# Fitting a nanobody to a YolD-like family protein

The target is a YolD-like family protein, or possibly one domain of it.

Target sequence: MIGLPTLSKKHAAQRPTRDEFELEELGNQLFEAREEGAEIFLTVWGMDEQVRGRISNMDPRTRLVHVECDGDTLKVPYLDIMNVESPRD

The site centres on a helix running through Glu20 to Glu36, where glutamates alternate with residues such as Phe21, Gly27, Asn28 and Phe31. The target's Met58, Arg63, Tyr78 and Leu79 lie alongside.

Starting nanobody sequence: EVQLVESGGGVVQPGGSLRLSCAASGFILSKLVTYWYRQAAGIERELIAAIRRSGRKQYVDSVKGRFTISRDNSENTMYLQMNSLRAEDTGLYYCARLIVFGFIPDELGDDGVSWGQGTLVTVSS

The predicted pose of the binder on its target:
Amino acid sequence: MIGLPTLSKKHAAQRPTRDEFELEELGNQLFEAREEGAEIFLTVWGMDEQVRGRISNMDPRTRLVHVECDGDTLKVPYLDIMNVESPRD
Amino acid sequence: EVQLVESGGGVVQPGGSLRLSCAASGFILSKLVTYWYRQAAGIERELIAAIRRSGRKQYVDSVKGRFTISRDNSENTMYLQMNSLRAEDTGLYYCARLIVFGFIPDELGDDGVSWGQGTLVTVSS
Repeated sequence: MIGLPTLSKKHAAQRPTRDEFELEELGNQLFEAREEGAEIFLTVWGMDEQVRGRISNMDPRTRLVHVECDGDTLKVPYLDIMNVESPRD
Repeated sequence: EVQLVESGGGVVQPGGSLRLSCAASGFILSKLVTYWYRQAAGIERELIAAIRRSGRKQYVDSVKGRFTISRDNSENTMYLQMNSLRAEDTGLYYCARLIVFGFIPDELGDDGVSWGQGTLVTVSS
């Protein structure tokens, strides 16, 4: 039996729900990381590896966070960001 | 329910001191960037101080050295210690929190803030 291909997490499982305060905290974390020019690691729903880079923009119209990673710009939906880590240790 | 309640305003003579309080409920102050604003009659609200999630503090030039923003995490309360008060400090003082992802400001103290009701400070001889 050729099973259905394993679809992305978007099709097979729902993104975890966070309440409004958790999302406010996330937004504040991202805002401050951008303000400081900090390198961060993002845990992104549907991705196996963390996104490592610096935030160059946070677009209020599209709700995308622009992350500079090795000379490329990744546009990550803020609602897909599960965790933000700063390696400033 | 998210609320910010300012208190501690009053009437004081020039050169006097006041300590304003901002009691927060429904969220943890230390997890958000928070601000003090003031508004004199007939003028737009102006940002005067900010405290970052890290505790880093920022002030506008007109209050540097006279005002101190601080936070007591155990009481979930932010403070503004105002010393050497001048008549020009008279106004309605608001605390505010940064709201992101309904509105993401590029600048500190922009449209992406939510305010309390305010507390009145009157500096008169």

Numbering is sequential along each chain, with no antibody scheme. All structures and effects on binding come from a prediction model, so they are plausible guesses and not measurements. Every substitution is made in the binder, on the best version so far, called the working design.

## Design 1

Ile28 to Thr in CDR1 comes with Phe101 to Tyr in CDR3. The isoleucine rests on target Phe21, and the phenylalanine on target Met58, Val65 and Tyr78. All told, the variant is predicted to bind far more weakly and is dropped. It has no reliable placement on the target. Both substitutions add a hydroxyl at a hydrophobic contact, so either could be responsible.

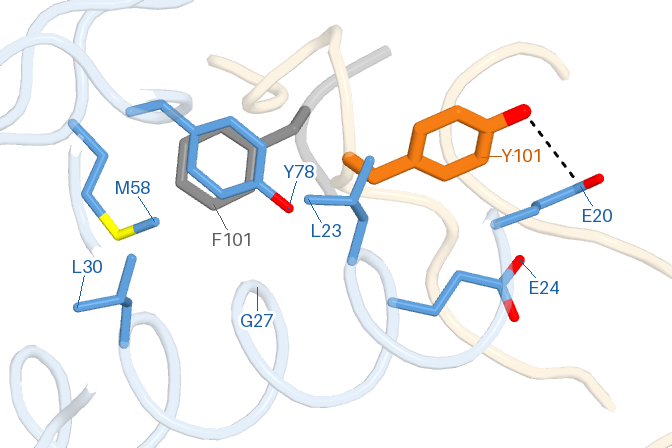
Phe101 to Tyr, with the old side chain gray, the new one orange, and target residues including Leu23, Met58 and Tyr78 blue. In every panel, a dashed line is a polar contact in that particular model; the text goes by what most predictions agree on, which may be fewer bonds.

## Design 2

Lys31 to Asn is paired with Phe101 to Trp. Lys31 touches target Phe21 and forms a salt bridge with target Glu25, while Phe101 occupies the patch around target Met58. This binder is expected to stick far worse than the working design, which stays. No dependable pose emerges; the lost charge, the larger ring or both may be the cause.

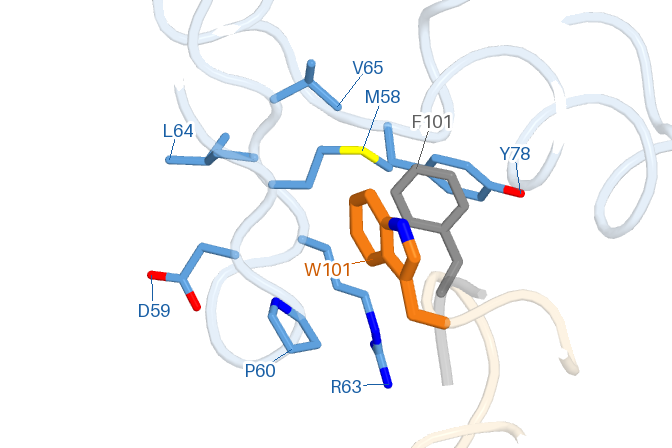
Phe101 to Trp near target Met58, Arg63, Val65 and Tyr78.

## Design 3

Gly26 to Ile and Phe27 to His alter neighbours in CDR1. Only Phe27 has a steady partner, target Phe21. Predicted affinity shows no real departure from the working design, and the pair is not kept. Ile26 now touches target Phe21 while His27 lets go, so one hydrophobic contact probably stands in for another.

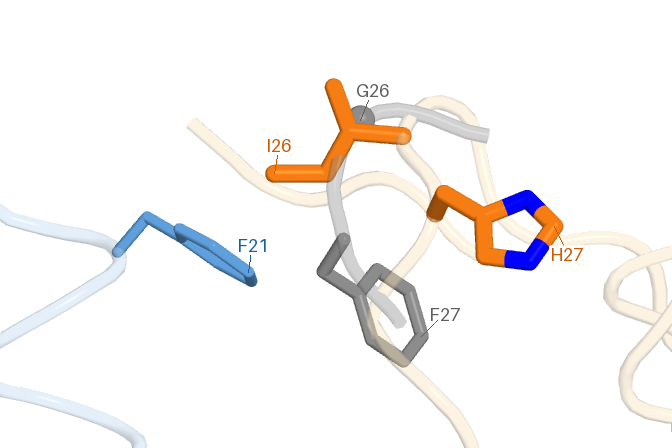
Gly26 to Ile and Phe27 to His beside target Phe21.

## Design 4

Phe103 to Gly and Asp106 to Ala shorten two CDR3 residues, neither in steady contact with the target. On this prediction, they would make binding weaker, and both are discarded. The binder's position becomes uncertain. Direct contacts do not explain the loss, though an added glycine might loosen the loop.

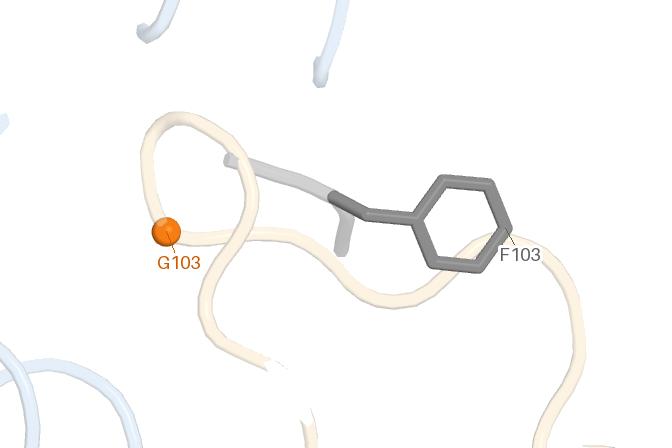
Phe103 to Gly, with the variant laid onto the earlier pose and no target residue near enough to draw.

## Design 5

Gly26 to Phe and Asp106 to Trp put aromatic rings at two positions with no lasting target contact. The computed verdict is detrimental, so the working design stands. The complex cannot be modelled with confidence, and the contacts offer no explanation.

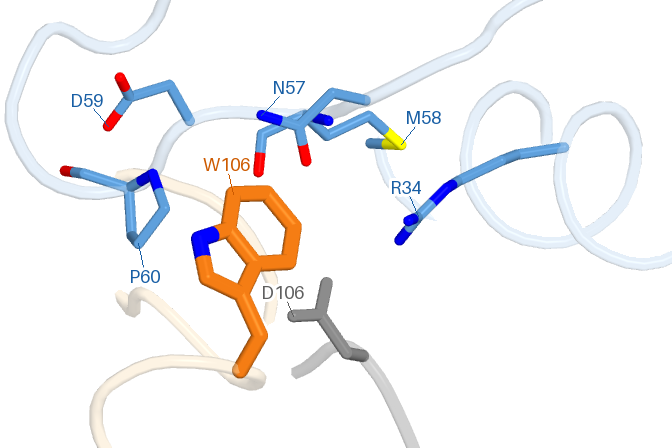
Asp106 to Trp, laid onto the earlier pose, near target Arg34, Asn57, Met58, Asp59 and Pro60.

## Design 6

Arg52 to Gly in CDR2 accompanies Gly102 to Ser in CDR3. Arg52 lies against target Glu32 and forms a salt bridge with target Glu35, while Gly102 just grazes target Arg63. Overall, the variant is predicted to bind much more weakly and is set aside. It finds no convincing pose. Stripping the side chain from position 52 is a plausible cause, but the serine could also disturb CDR3.

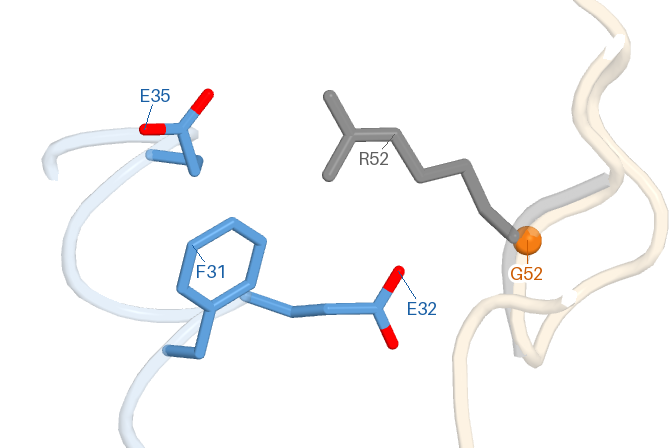
Arg52 to Gly, laid onto the earlier pose, facing target Phe31, Glu32 and Glu35.

## Design 7

Arg53 to Trp comes with Val100 to Ile. Arg53 lies across target Asn28, Gln29 and Glu32, pairing its charge with the last, and Val100 sits over target Gly27. The binder bearing both is expected to hold far less well than the working design and is dropped. With no trustworthy pose, we can only suspect that one or both larger side chains crowd the helix.

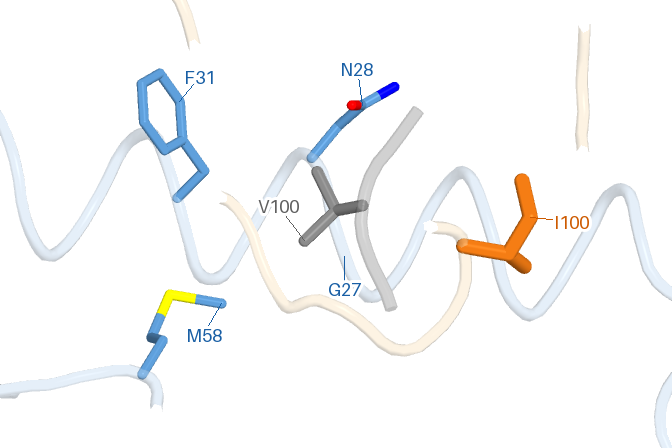
Val100 to Ile near target Gly27, Asn28, Phe31 and Met58.

## Design 8

Phe27 to Trp is combined with Ile104 to Phe. Phe27 rests on target Phe21, and Ile104 has no steady partner. Predicted affinity improves, and this becomes the working design.

Trp27 spans target Phe21 and Glu24, while Phe104 meets target Glu20 and Phe21. The backbone of Val100 gains a hydrogen bond to target Glu24, although Ile28 and Lys31 leave target Phe21 and Lys31 loses its salt bridge. The two rings probably bury this end of the helix more fully, but their contributions cannot be separated.

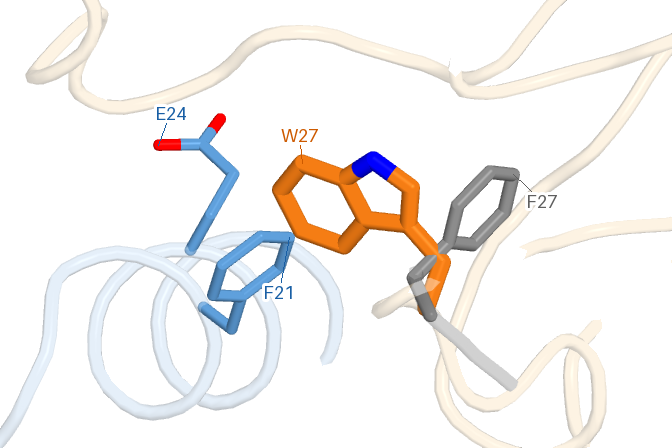
Phe27 to Trp against target Phe21 and Glu24.

## Design 9

Leu98 to Ile and Phe104 to Asn both fall in CDR3. Leu98 contacts target Asn28 and Phe31, with a backbone hydrogen bond to the former, and Phe104 covers target Glu20 and Phe21. On this prediction, binding would be far weaker, so neither is kept. The binding geometry is left unresolved. Asparagine gives up the ring's hydrophobic surface, and isoleucine's branch near the backbone may disturb the hydrogen bond.

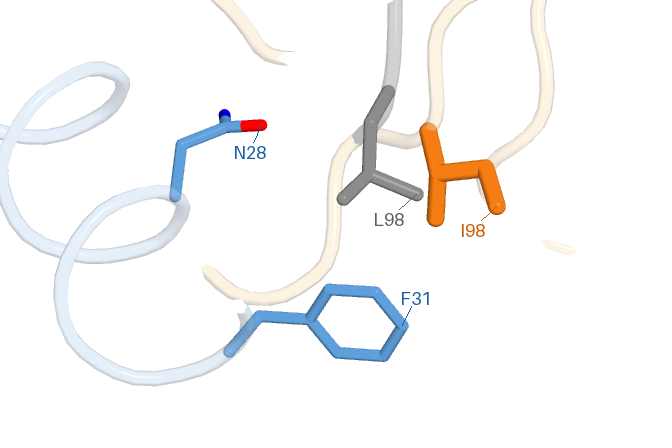
Leu98 to Ile beside target Asn28 and Phe31.

## Design 10

Trp27 to Phe, a reversion, is paired with Arg53 to Tyr. Trp27 touches target Phe21 and Glu24, and Arg53 covers target Asn28, Gln29 and Glu32. The modelled effect is strongly detrimental, and the working design stays. No reliable pose is found. As in design 7, an aromatic residue at 53 accompanies a large loss, hinting at a poor fit, though the smaller ring at 27 may contribute.

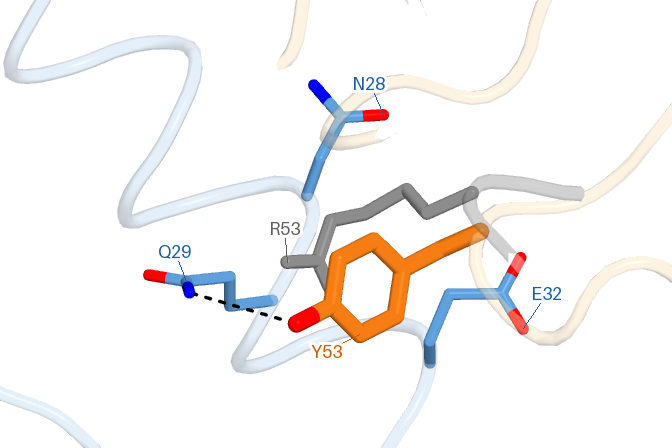
Arg53 to Tyr facing target Asn28, Gln29 and Glu32.

## Design 11

Gly26 to Glu comes with Phe101 to Ser. Gly26 brushes target Phe21. Phe101 by now lies on target Leu23, Gly27 and Tyr78, with a backbone hydrogen bond to target Glu24. All told, the variant is predicted to bind more weakly and is discarded.

The pose shifts: Glu26 reaches target Phe21, Ser101 has no steady contact, and Phe103 leaves target Glu20 and Leu23 for target Met58. Salt bridges form to target Glu24 and Glu25, but apparently do not make up for the disrupted CDR3 packing. Adding a glutamate near an acidic helix may also be costly.

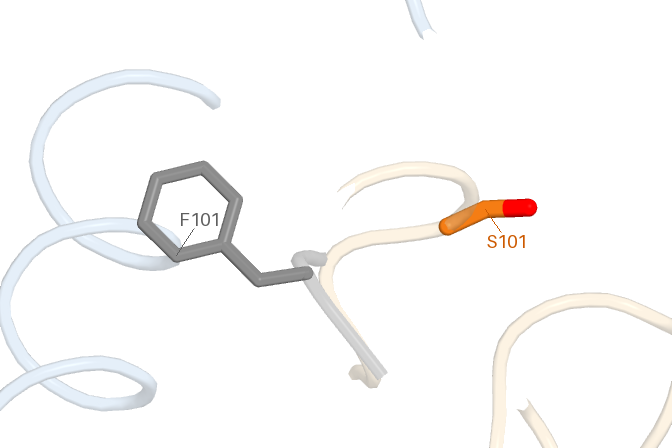
Phe101 to Ser, with the old binder laid onto the new pose and no target residue close enough to show.

## Design 12

Val33 to Ile is paired with Arg53 to Ile. Val33 touches target Glu32 and makes a backbone hydrogen bond to target Asn28. Arg53 spans target Asn28, Gln29 and Glu32, with a salt bridge to the last. This binder is expected to stick better than the working design and replaces it.

Ile33 keeps its contacts and adds target Phe31. Ile53 gives up the salt bridge but retains the packing and a backbone hydrogen bond to target Glu32, to which Ser54 now also bonds. Shape seems to matter more than charge here, although neither substitution is tested alone.

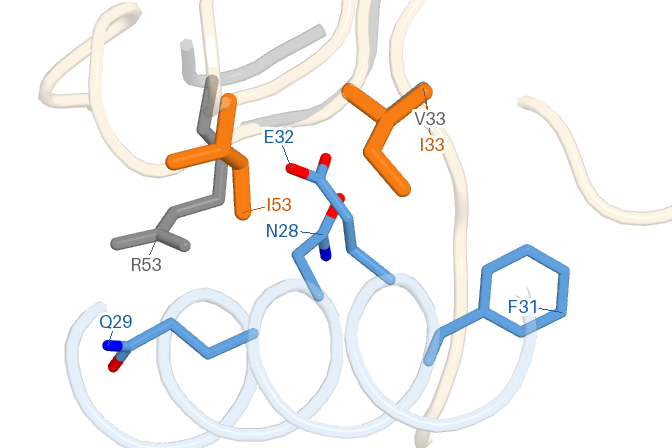
Arg53 to Ile and Val33 to Ile against target Asn28, Gln29, Phe31 and Glu32.

## Design 13

Ile28 to Thr accompanies Phe103 to Gly. Ile28 makes a backbone hydrogen bond to target Glu25, and Phe103 now nestles among target Glu20, Leu23, Glu24 and Tyr78. Computed affinity declines, so the pair is dropped. Thr28 preserves the hydrogen bond, whereas Gly103 loses touch and Phe104 moves from target Glu20 and Phe21 to target Pro60. That makes the missing ring the likelier cause.

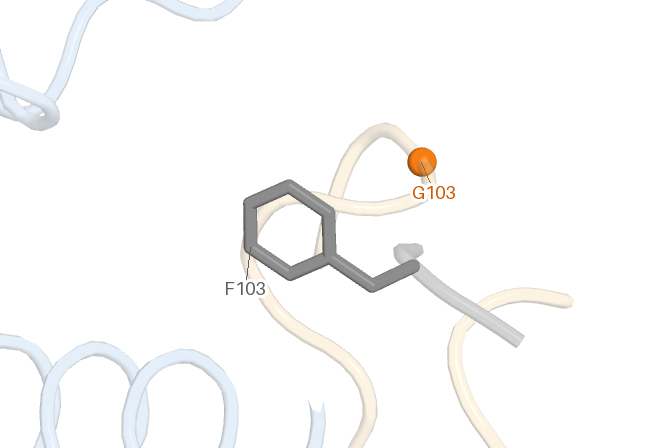
Phe103 to Gly, with the old binder laid onto the new pose and no target residue within drawing range.

## Design 14

Arg52 to Tyr is made alone. The arginine rests on target Glu32, by now without its original salt bridge. On this prediction, the substitution would make binding stronger, and it is carried forward. Tyr52 still covers target Glu32 and adds a hydrogen bond to target Glu35, while Ser54 gains a further bond to target Glu32. The ring probably offers a firmer packing surface than arginine, with a hydroxyl suited to the acidic surroundings.

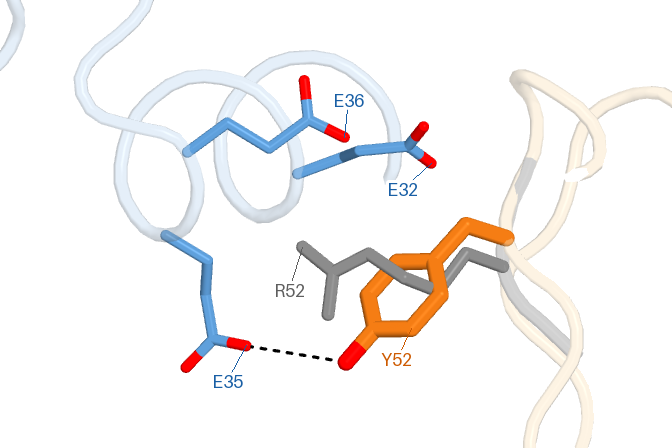
Arg52 to Tyr beside target Glu32, Glu35 and Glu36.

## Design 15

Ile33 to Phe is also made alone. The isoleucine contacts target Phe31 and Glu32, with its backbone bond to target Asn28. The computed verdict is strongly detrimental, and isoleucine stays. Phe33 keeps the bond and still meets target Phe31, but loses target Glu32, and the salt bridge from binder Arg56 to target Glu36 breaks. Despite some new contacts elsewhere, the ring seems too bulky to let this side of the binder seat closely.

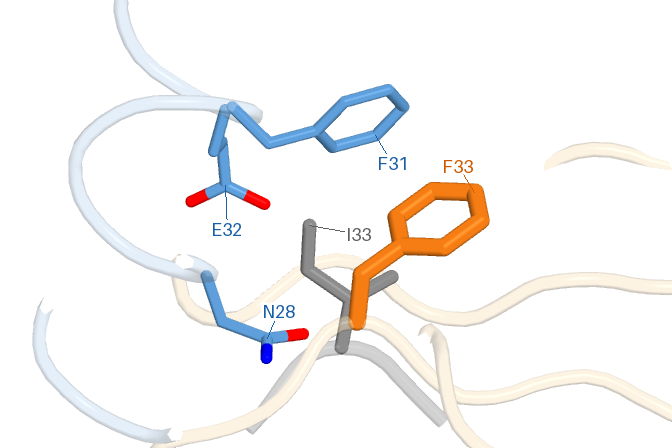
Ile33 to Phe near target Asn28, Phe31 and Glu32.

## Design 16

Ile99 to Val and Phe101 to Val trim CDR3. Ile99 only skims target Glu24, while Phe101 bonds to that residue through the backbone and lies on target Gly27 and Tyr78. Overall, the variant is predicted to bind more strongly and becomes the working design.

Val99 remains marginal, and Val101 makes a backbone hydrogen bond to target Arg63. Phe103 gains contacts with target Leu26, Gly27 and Leu79, suggesting that it takes over space the other ring has left. Serine at 101 does not produce this arrangement in design 11, so valine's shape or the accompanying substitutions presumably matter too.

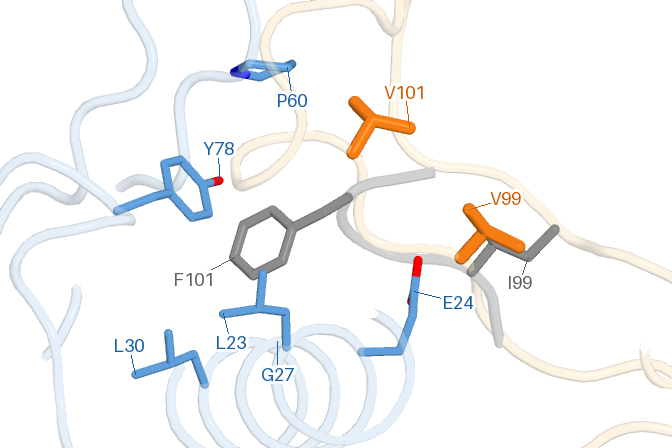
Phe101 to Val and Ile99 to Val near target Leu23, Glu24, Gly27 and Tyr78.

## Design 17

Ile33 to Val is combined with Phe103 to Gly. Ile33 touches target Phe31 and Glu32, and Phe103 sits among target Leu23, Leu26, Gly27, Leu30, Tyr78 and Leu79. This binder is expected to stick less well than the working design and is not kept.

In a shifted pose, Val33 retains only its backbone bond, Gly103 merely grazes target Arg63, and Phe104 and Pro105 lose their backbone bonds to that arginine. Lost hydrophobic packing at either substituted position could explain the decline.

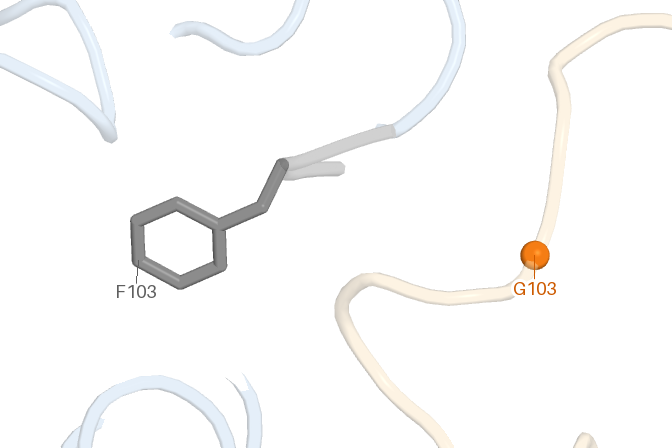
Phe103 to Gly, with the old binder placed on the new pose and no target residue near enough to appear.

## The resulting nanobody

Design 16 is the best overall and is predicted to bind far better than the start. It carries Phe27 to Trp, Val33 to Ile, Arg52 to Tyr, Arg53 to Ile, Ile99 to Val, Phe101 to Val and Ile104 to Phe.

Final sequence: EVQLVESGGGVVQPGGSLRLSCAASGWILSKLITYWYRQAAGIERELIAAIYISGRKQYVDSVKGRFTISRDNSENTMYLQMNSLRAEDTGLYYCARLVVVGFFPDELGDDGVSWGQGTLVTVSS

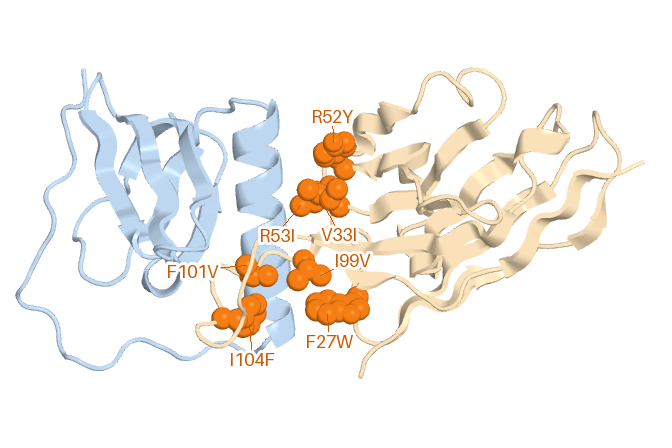
The whole final complex, with the target pale blue, the binder pale orange, and side chains that differ from the start as orange spheres.

## What this target wants

Although the helix is acidic, the predictions favor closely fitted, largely hydrophobic side chains supported by backbone hydrogen bonds. At one end they favor aromatic rings: Trp27 on target Phe21 and Glu24, Phe104 on target Glu20, Leu23 and Glu24, and Phe103 in the leucine-rich patch beside target Tyr78. With Phe103 seated there, valine suits position 101.

Around target Asn28, Phe31 and Glu32, they favor medium aliphatic residues, namely Ile33, Ile53 and Leu98, flanked by Tyr52 and the hydrogen-bonding Ser54. Backbone bonds tie positions 33 and 98 to target Asn28, and CDR3 to target Glu24 and Arg63. Binder Lys31, Arg56 and Arg97 supply salt bridges to target Glu25, Glu36 and Glu24, respectively.

The clearest thing to avoid is phenylalanine at 33. On the less certain evidence of paired substitutions, the predictions also disfavor aromatic residues at 53, glycine at 52 or 103, asparagine at 104, and tyrosine, tryptophan or serine at 101.